# Fitting a nanobody to a helical face of a phage tail assembly chaperone

A protein surface that mixes exposed aromatic rings with charged groups poses an awkward chemical problem. A partner gains by covering the rings, but any charge it buries must be compensated for the loss of water. The site considered here, on a tail assembly chaperone from an uncultured Caudovirales phage, is such a surface, and the binder is a nanobody of 125 residues.

Target sequence: MNKAEIKNSIITNIIVVDPNNIPDWCADWPEATELCDIGGSYVDGVFIPKPQPTPEPPPLEQQQAARALAYKNEADPIFFKAQRGEATQQEWLDKIEEIKLRYPYPEVIA

Starting nanobody: EVQLVESGGGLVEAGGSLRLSCVASGLTSDDYYMAWFRQVPGQEREFVSHIDWSDGSTYYADSVKGRFTISRDNAKNAMYLQMNELKPDDTAVYYCAAILWRRDGGLFVPTAAFWGQGTQVTVSS

The two are predicted to dock like this:
Amino acid sequence: MNKAEIKNSIITNIIVVDPNNIPDWCADWPEATELCDIGGSYVDGVFIPKPQPTPEPPPLEQQQAARALAYKNEADPIFFKAQRGEATQQEWLDKIEEIKLRYPYPEVIA
Amino acid sequence: EVQLVESGGGLVEAGGSLRLSCVASGLTSDDYYMAWFRQVPGQEREFVSHIDWSDGSTYYADSVKGRFTISRDNAKNAMYLQMNELKPDDTAVYYCAAILWRRDGGLFVPTAAFWGQGTQVTVSS
């Protein structure tokens, strides 16, 4: 069984113990669940996972290629639908912004 | 300078056929697409048909599907609209349009639109 060490409502350690011989020094530690992760919180008997940091985006060239493909396959059809009166120009612009958010460019470091 | 010249309009009885042509000149790149629109006086201009330049797919307004056929001749920079089973409701001025575009970082960007002078189609009962 897994036990979670808690300090100031933060999970600081997770250990494996024999459920038939639990050491006294961790007896009061809550049993770890699937939501238990080091750096997460334990509040009122509930494990709260830490917020996932945004991963560093892939290289610029890769994101540019991904955007180009998504523009062609997803945004362009909406533009032509708008020309036919089957969609609005705002829907086209909204799709462009959604694609930019989906494939962010990495930060440029001087 | 870009110029679009429509031809083939006229007077025809209901159930008849007409073939419209649009010839473009002054286009210096392959980055454009052409479309047909029509307009009845006092109404907004209505989409009729276009060919998607990127893959050659054809699109039609619901009111003309199965009756109209769009085609193109790339060597002549010409677009055609074969109009069959014409109805009085098809009476309008028909316009050819060319929309120039470019890719900017993969994004489709329309840059200019050119319109012909229009050709009158009149369908009598």

All structures and binding outcomes below come from computational prediction, not experiment. Residues are numbered sequentially along each chain, without an antibody numbering scheme.

In the starting model, the target's helices present Phe79 and Phe80, the charged Asp76 and Arg84, and the largely nonpolar Tyr71, Trp92 and Ile96. The nanobody meets them with all three of its binding loops (CDR1, CDR2 and CDR3) and with framework residue Phe47. Each variant carries one swap and is compared with the template, meaning the best design up to that point.

## CDR2 beside the target's Phe80 and Arg84

The D52I variant, altered in CDR2, outperforms the starting design in silico. The binder's Asp52 only grazes the target's Phe80, whereas Ile52 packs against the ring, and the binder's Tyr33 gains a hydrogen bond to the target's Gln83. A hydrocarbon side chain is probably a better neighbor for a phenyl ring than a carboxylate that needs solvation. This variant becomes the template.

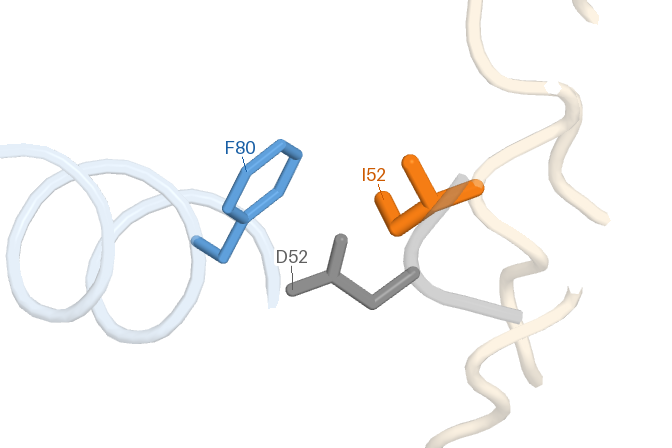
D52I beside the target's Phe80, with the old side chain in gray, the new one in orange and the target in blue. Dashes in these pictures mark polar contacts in a single prediction; the discussion ignores those that don't recur across predictions.

Further along CDR2, Y59D underperforms in silico. Tyr59 lies against the target's Arg84, and Asp59 replaces that packing with a salt bridge, while the binder's His50 loses its own packing on the arginine. An exposed ion pair competes with water and may be worth less than a ring covering the arginine's surface. Tyr59 stays.

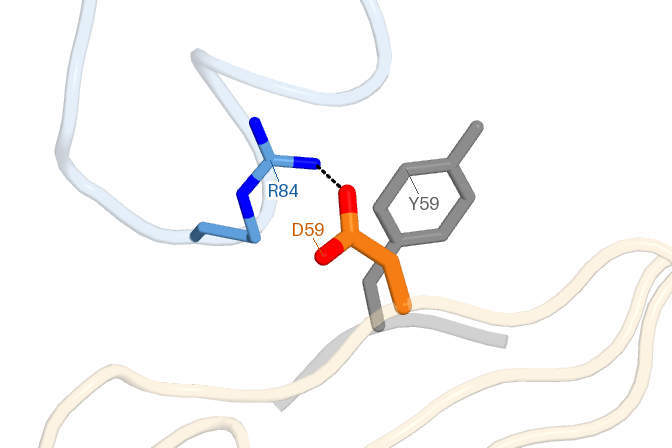
Y59D and the target's Arg84.

## CDR3 at Tyr71, Phe79, Trp92 and Ile96 of the target

With L107D in CDR3, the design underperforms the template by a wide margin. Leu107 rests on the target's Tyr71 and Ile96, but the aspartate variant cannot be placed on the target with confidence. Putting a charge where a nonpolar side chain fits is the likely cost.

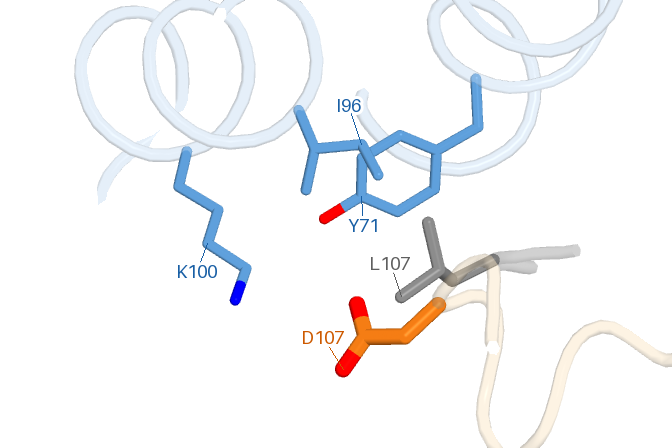
L107D superposed on the template's pose, with the target's Tyr71, Ile96 and Lys100.

P110L also underperforms severely. The binder's Pro110 sits against the target's Phe79 and Trp92, and with leucine the prediction finds no reliable arrangement. Hydrophobicity alone is evidently insufficient. Proline offers a compact ring that lies well on aromatic faces, and it restrains the backbone, so either property may matter.

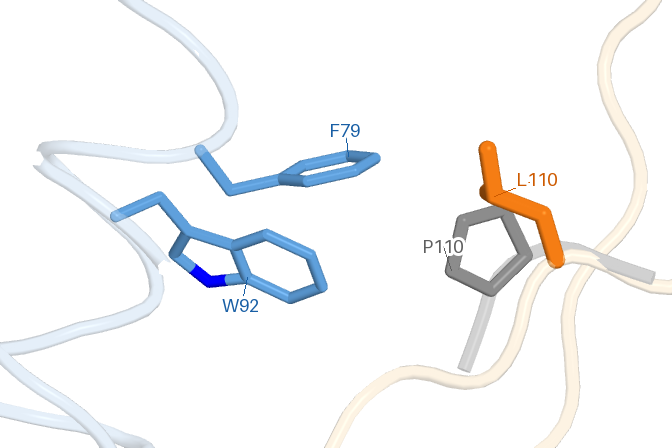
P110L with the target's Phe79 and Trp92.

## The CDR2 contact with the target's Phe80

The I52F swap underperforms in silico. Phe52 packs on the target's Phe80 just as Ile52 does, but the binder loses both the hydrogen bond from Tyr33 to Gln83 and the packing of His50 on Arg84. The larger ring may disturb its neighbors, showing how a swap can keep its own contact and still cost others. Ile52 is retained.

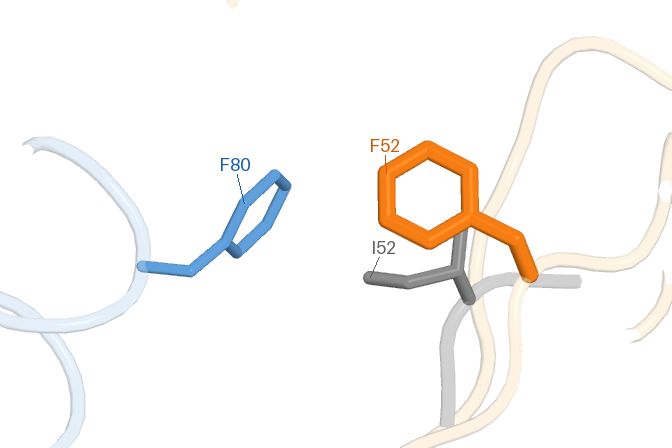
I52F next to the target's Phe80.

## CDR3 away from the contact surface

V109I outperforms the template and takes its place. Neither valine nor isoleucine at this CDR3 position makes a persistent contact with the target, so the contacts do not explain the gain. The extra carbon might improve packing within the nanobody, but that is conjecture.

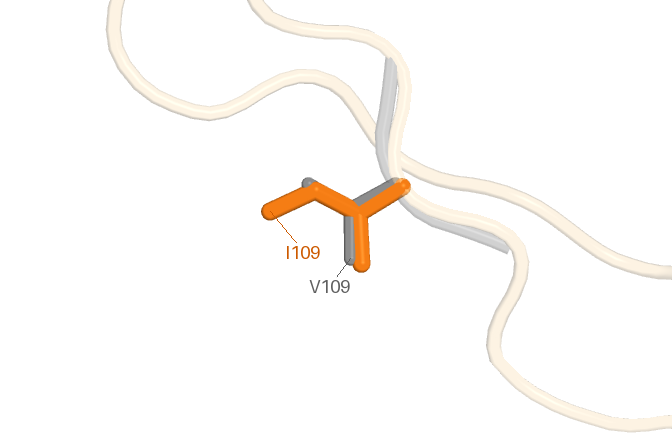
V109I, with no target residue near enough to be drawn.

## Around the target's Arg84 and Gln83

In silico, Y59Q underperforms the template. Gln59 makes only glancing contact with the target's Arg84, where Tyr59 packs against it, and the binder's His50 again loses its packing there. Together with the aspartate variant, this suggests that the position benefits from a broad aromatic surface, which neither a negative charge nor a neutral amide replaces.

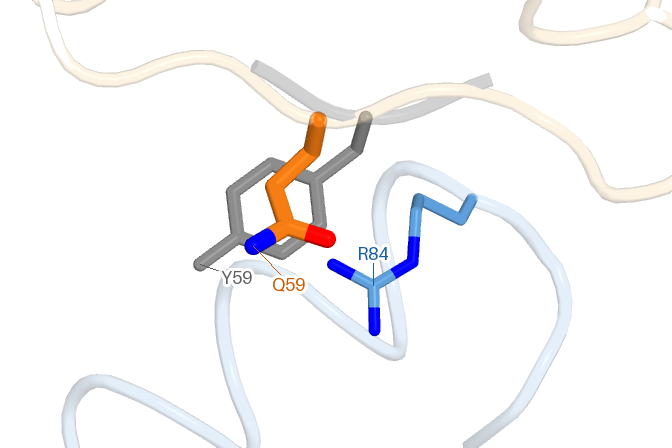
Y59Q and the target's Arg84.

The CDR1 swap Y33V underperforms heavily. The binder's Tyr33 packs on the target's Phe79 and Phe80 and hydrogen-bonds to Gln83, while the short Val33 keeps only the Phe80 contact. The binder's Trp101 comes to lie on Phe80 as well, but this apparently cannot make up for the lost reach and hydroxyl group.

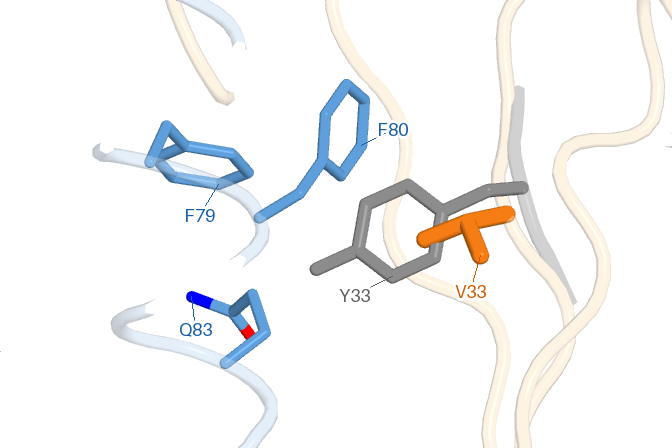
Y33V with the target's Phe79, Phe80 and Gln83.

## CDR3 near the target's Ala68, Tyr71 and Asp76

The G106F variant falls far short, underperforming the template in silico. The binder's Gly106 merely brushes the target's Ala68 and Tyr71, yet phenylalanine here leaves no dependable model of the complex. A light contact need not mean spare room. The loop may pass too close for a side chain, or require backbone angles that only glycine adopts easily.

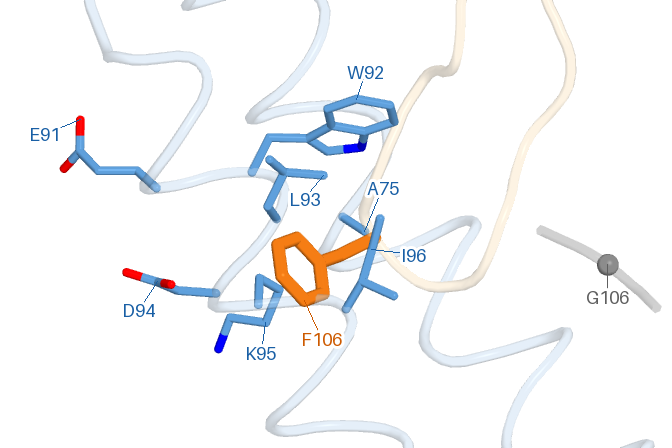
G106F overlaid on the template's pose, among target residues including Ala75, Trp92 and Ile96.

R103K, also in CDR3, underperforms by a large margin. The binder's Arg103 forms a salt bridge with the target's Asp76, and although lysine preserves the charge, the variant has no well-defined placement. Arginine reaches further, and its flat guanidinium group can engage both oxygens of a carboxylate. That geometry may matter as much as the charge.

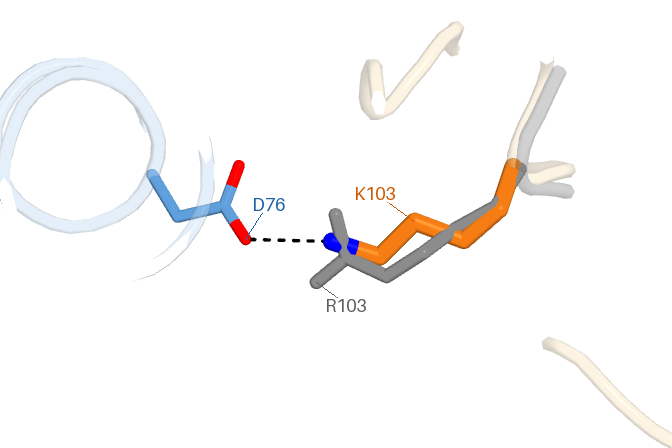
R103K and the target's Asp76.

## CDR1 and CDR3 around the target's Phe79

Y33L underperforms the template in silico. Leu33 packs on the target's Phe80 and Gln83 but gives up tyrosine's Phe79 contact and its hydrogen bond. The surroundings adjust: the binder's Ile99 meets Gln83, its Trp101 meets Phe79 and Phe80, and its His50 leaves Phe80. The setback is milder than with valine, perhaps because of this repacking, but neither aliphatic residue supplies tyrosine's ring and hydroxyl. Tyr33 remains.

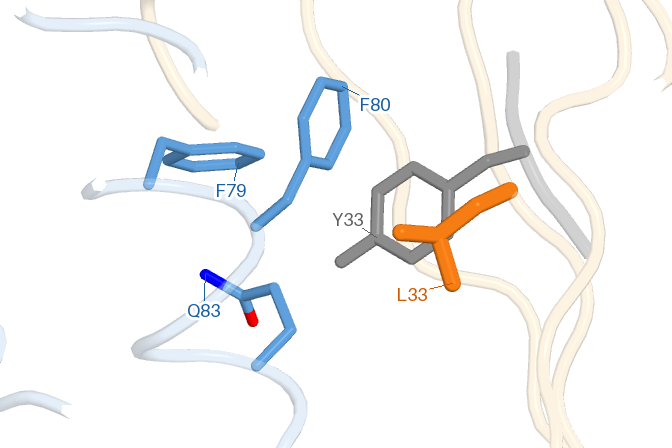
Y33L with the target's Phe79, Phe80 and Gln83.

For P110G, the outcome is a steep underperformance. Glycine removes the ring that the binder's Pro110 lays against the target's Phe79 and Trp92, and no trustworthy complex emerges. Since both a larger and a smaller residue fare badly, proline's particular shape and rigidity appear to be what suits this spot.

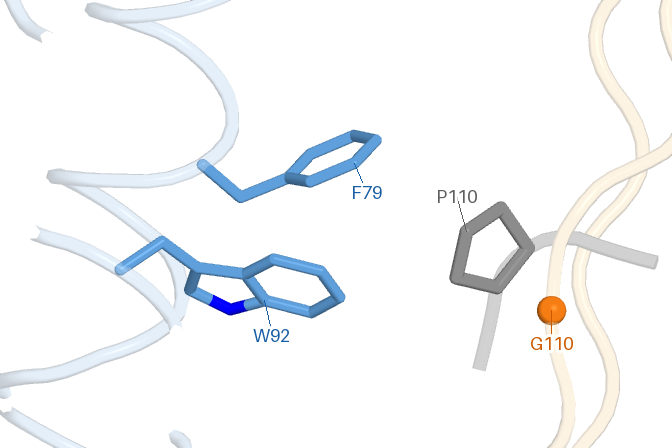
P110G set onto the template's pose, with the target's Phe79 and Trp92.

## Along the CDR3 loop

A112N performs about as well as the template in silico. Neither the binder's Ala112 nor its replacement holds a lasting contact with the target, consistent with a position that can take an amide without affecting the interface. The swap is not carried forward.

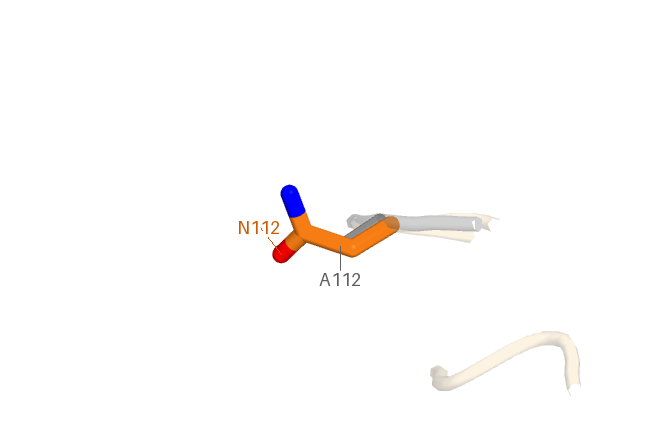
A112N, with no target residue within drawing distance.

The G106S swap underperforms drastically. In place of the binder glycine that skims the target's Ala68 and Tyr71, even a small serine leaves the position of the nanobody uncertain. Phenylalanine's bulk is therefore unlikely to be the whole explanation for the earlier result, and a need for glycine's backbone freedom or for a very close approach would fit both.

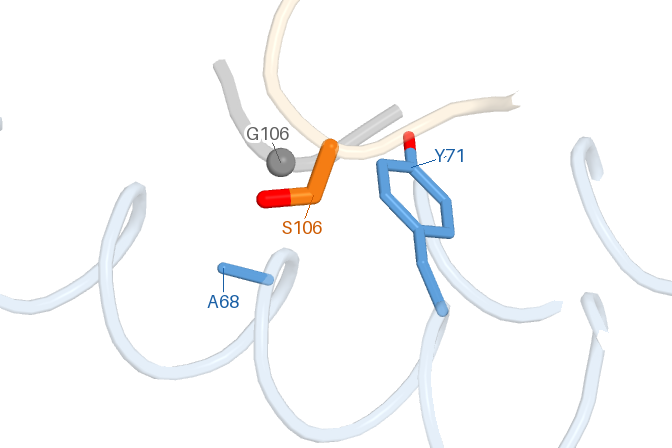
G106S superposed on the template's pose, near the target's Ala68 and Tyr71.

Next door, L107F greatly underperforms the template. The binder's Leu107 fits against the target's Tyr71 and Ile96, whereas the phenylalanine variant yields no convincing pose. Aspartate changes the polarity here and phenylalanine the size and shape, so the site seems to select for a branched aliphatic group of about leucine's dimensions.

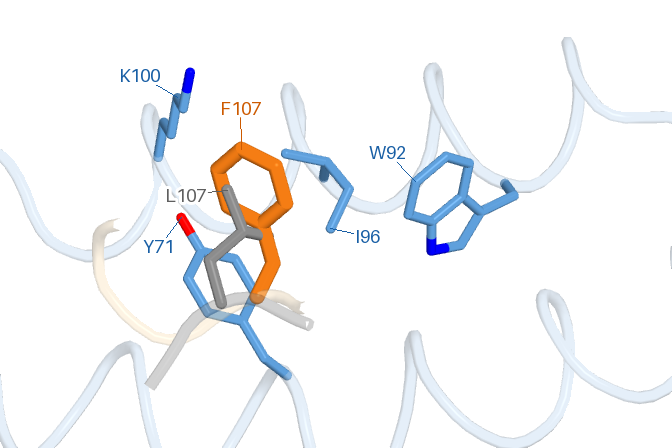
L107F laid over the template's pose, with the target's Tyr71, Trp92, Ile96 and Lys100.

## CDR3 over the target's Asp76 and Phe79

F108P underperforms sharply in silico. The binder's Phe108 covers the target's Asp76, Phe79 and Phe80, but Pro108 lies against Tyr71 and Trp92 instead. The binder's Tyr33 trades packing on Phe79 for packing on Gln83, and its Trp101 reaches Phe80. Proline probably reshapes the loop, leaving this position unable to cover Asp76 and Phe79.

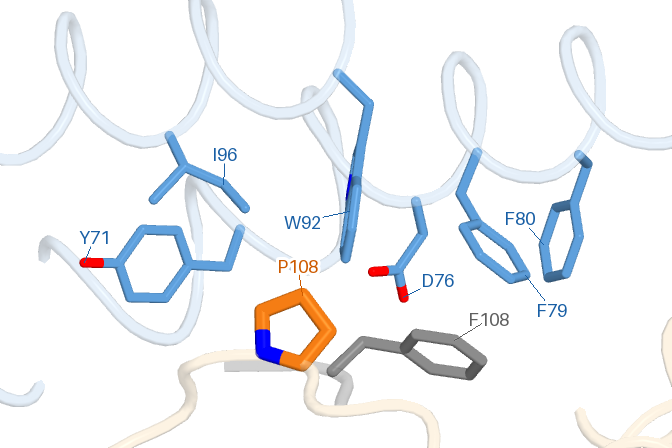
F108P among the target's Tyr71, Asp76, Phe79, Phe80 and Trp92.

At the same position, F108L outperforms the template in silico and is adopted. Leu108 keeps phenylalanine's contacts with the target's Asp76 and Phe79 but releases Phe80. The binder's Trp101 now packs on Phe80, its His50 withdraws from that ring, and its Tyr33 shifts packing from Phe79 to Gln83. The Trp101 and Tyr33 changes also occur with proline, so they cannot alone explain the gain. Leucine plausibly allows that rearrangement while still covering Asp76 and Phe79.

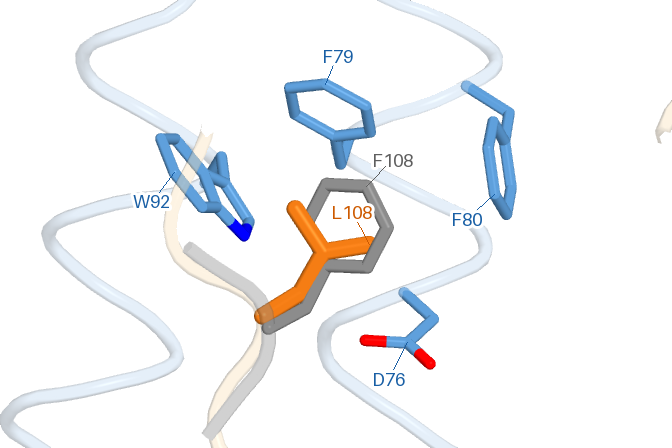
F108L with the target's Asp76, Phe79, Phe80 and Trp92.

## The assembled interface

The best design combines D52I, V109I and F108L. It outperforms the starting nanobody by a wide margin in silico, and its interface is predicted with moderate confidence.

Final nanobody: EVQLVESGGGLVEAGGSLRLSCVASGLTSDDYYMAWFRQVPGQEREFVSHIIWSDGSTYYADSVKGRFTISRDNAKNAMYLQMNELKPDDTAVYYCAAILWRRDGGLLIPTAAFWGQGTQVTVSS

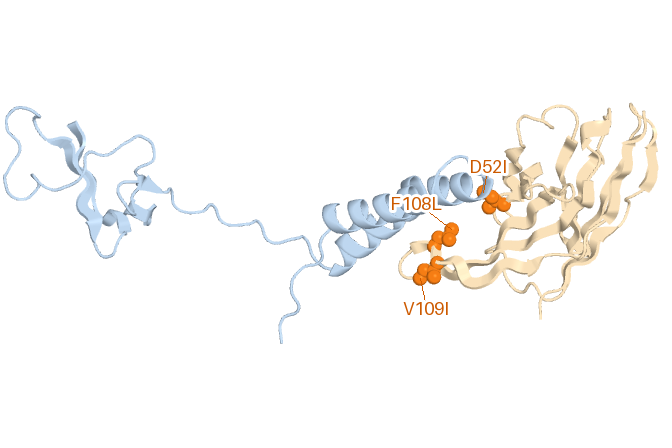
The whole final complex, with the target in pale blue, the binder in pale orange and side chains that differ from the start as orange spheres.

The predictions favor a closely fitted CDR3. The binder's Arg103 pairs with the target's Asp76, Leu107 fits against Tyr71 and Ile96, Leu108 covers Asp76 and Phe79, and Pro110 lies on Phe79 and Trp92. Binder position 106 is best left as glycine, and isoleucine is preferred to valine at 109 for reasons the contacts do not reveal.

Around the target's Phe80, the models favor a medium-sized aliphatic residue at binder position 52, alongside Trp101 and a Tyr33 that both packs and hydrogen-bonds to the target's Gln83. The target's Arg84 is best met by an aromatic ring at binder position 59, accompanied by Phe47 and by His50, which also forms a hydrogen bond to it.

The changes to avoid, on these predictions, are aspartate at binder positions 52, 59 or 107, glutamine at 59, phenylalanine at 52 or 107, aliphatic substitutes for Tyr33, lysine at 103, proline at 108, and replacement of Gly106 or Pro110. Throughout, this target is predicted to reward the right shape of side chain as well as the right charge or hydrophobicity.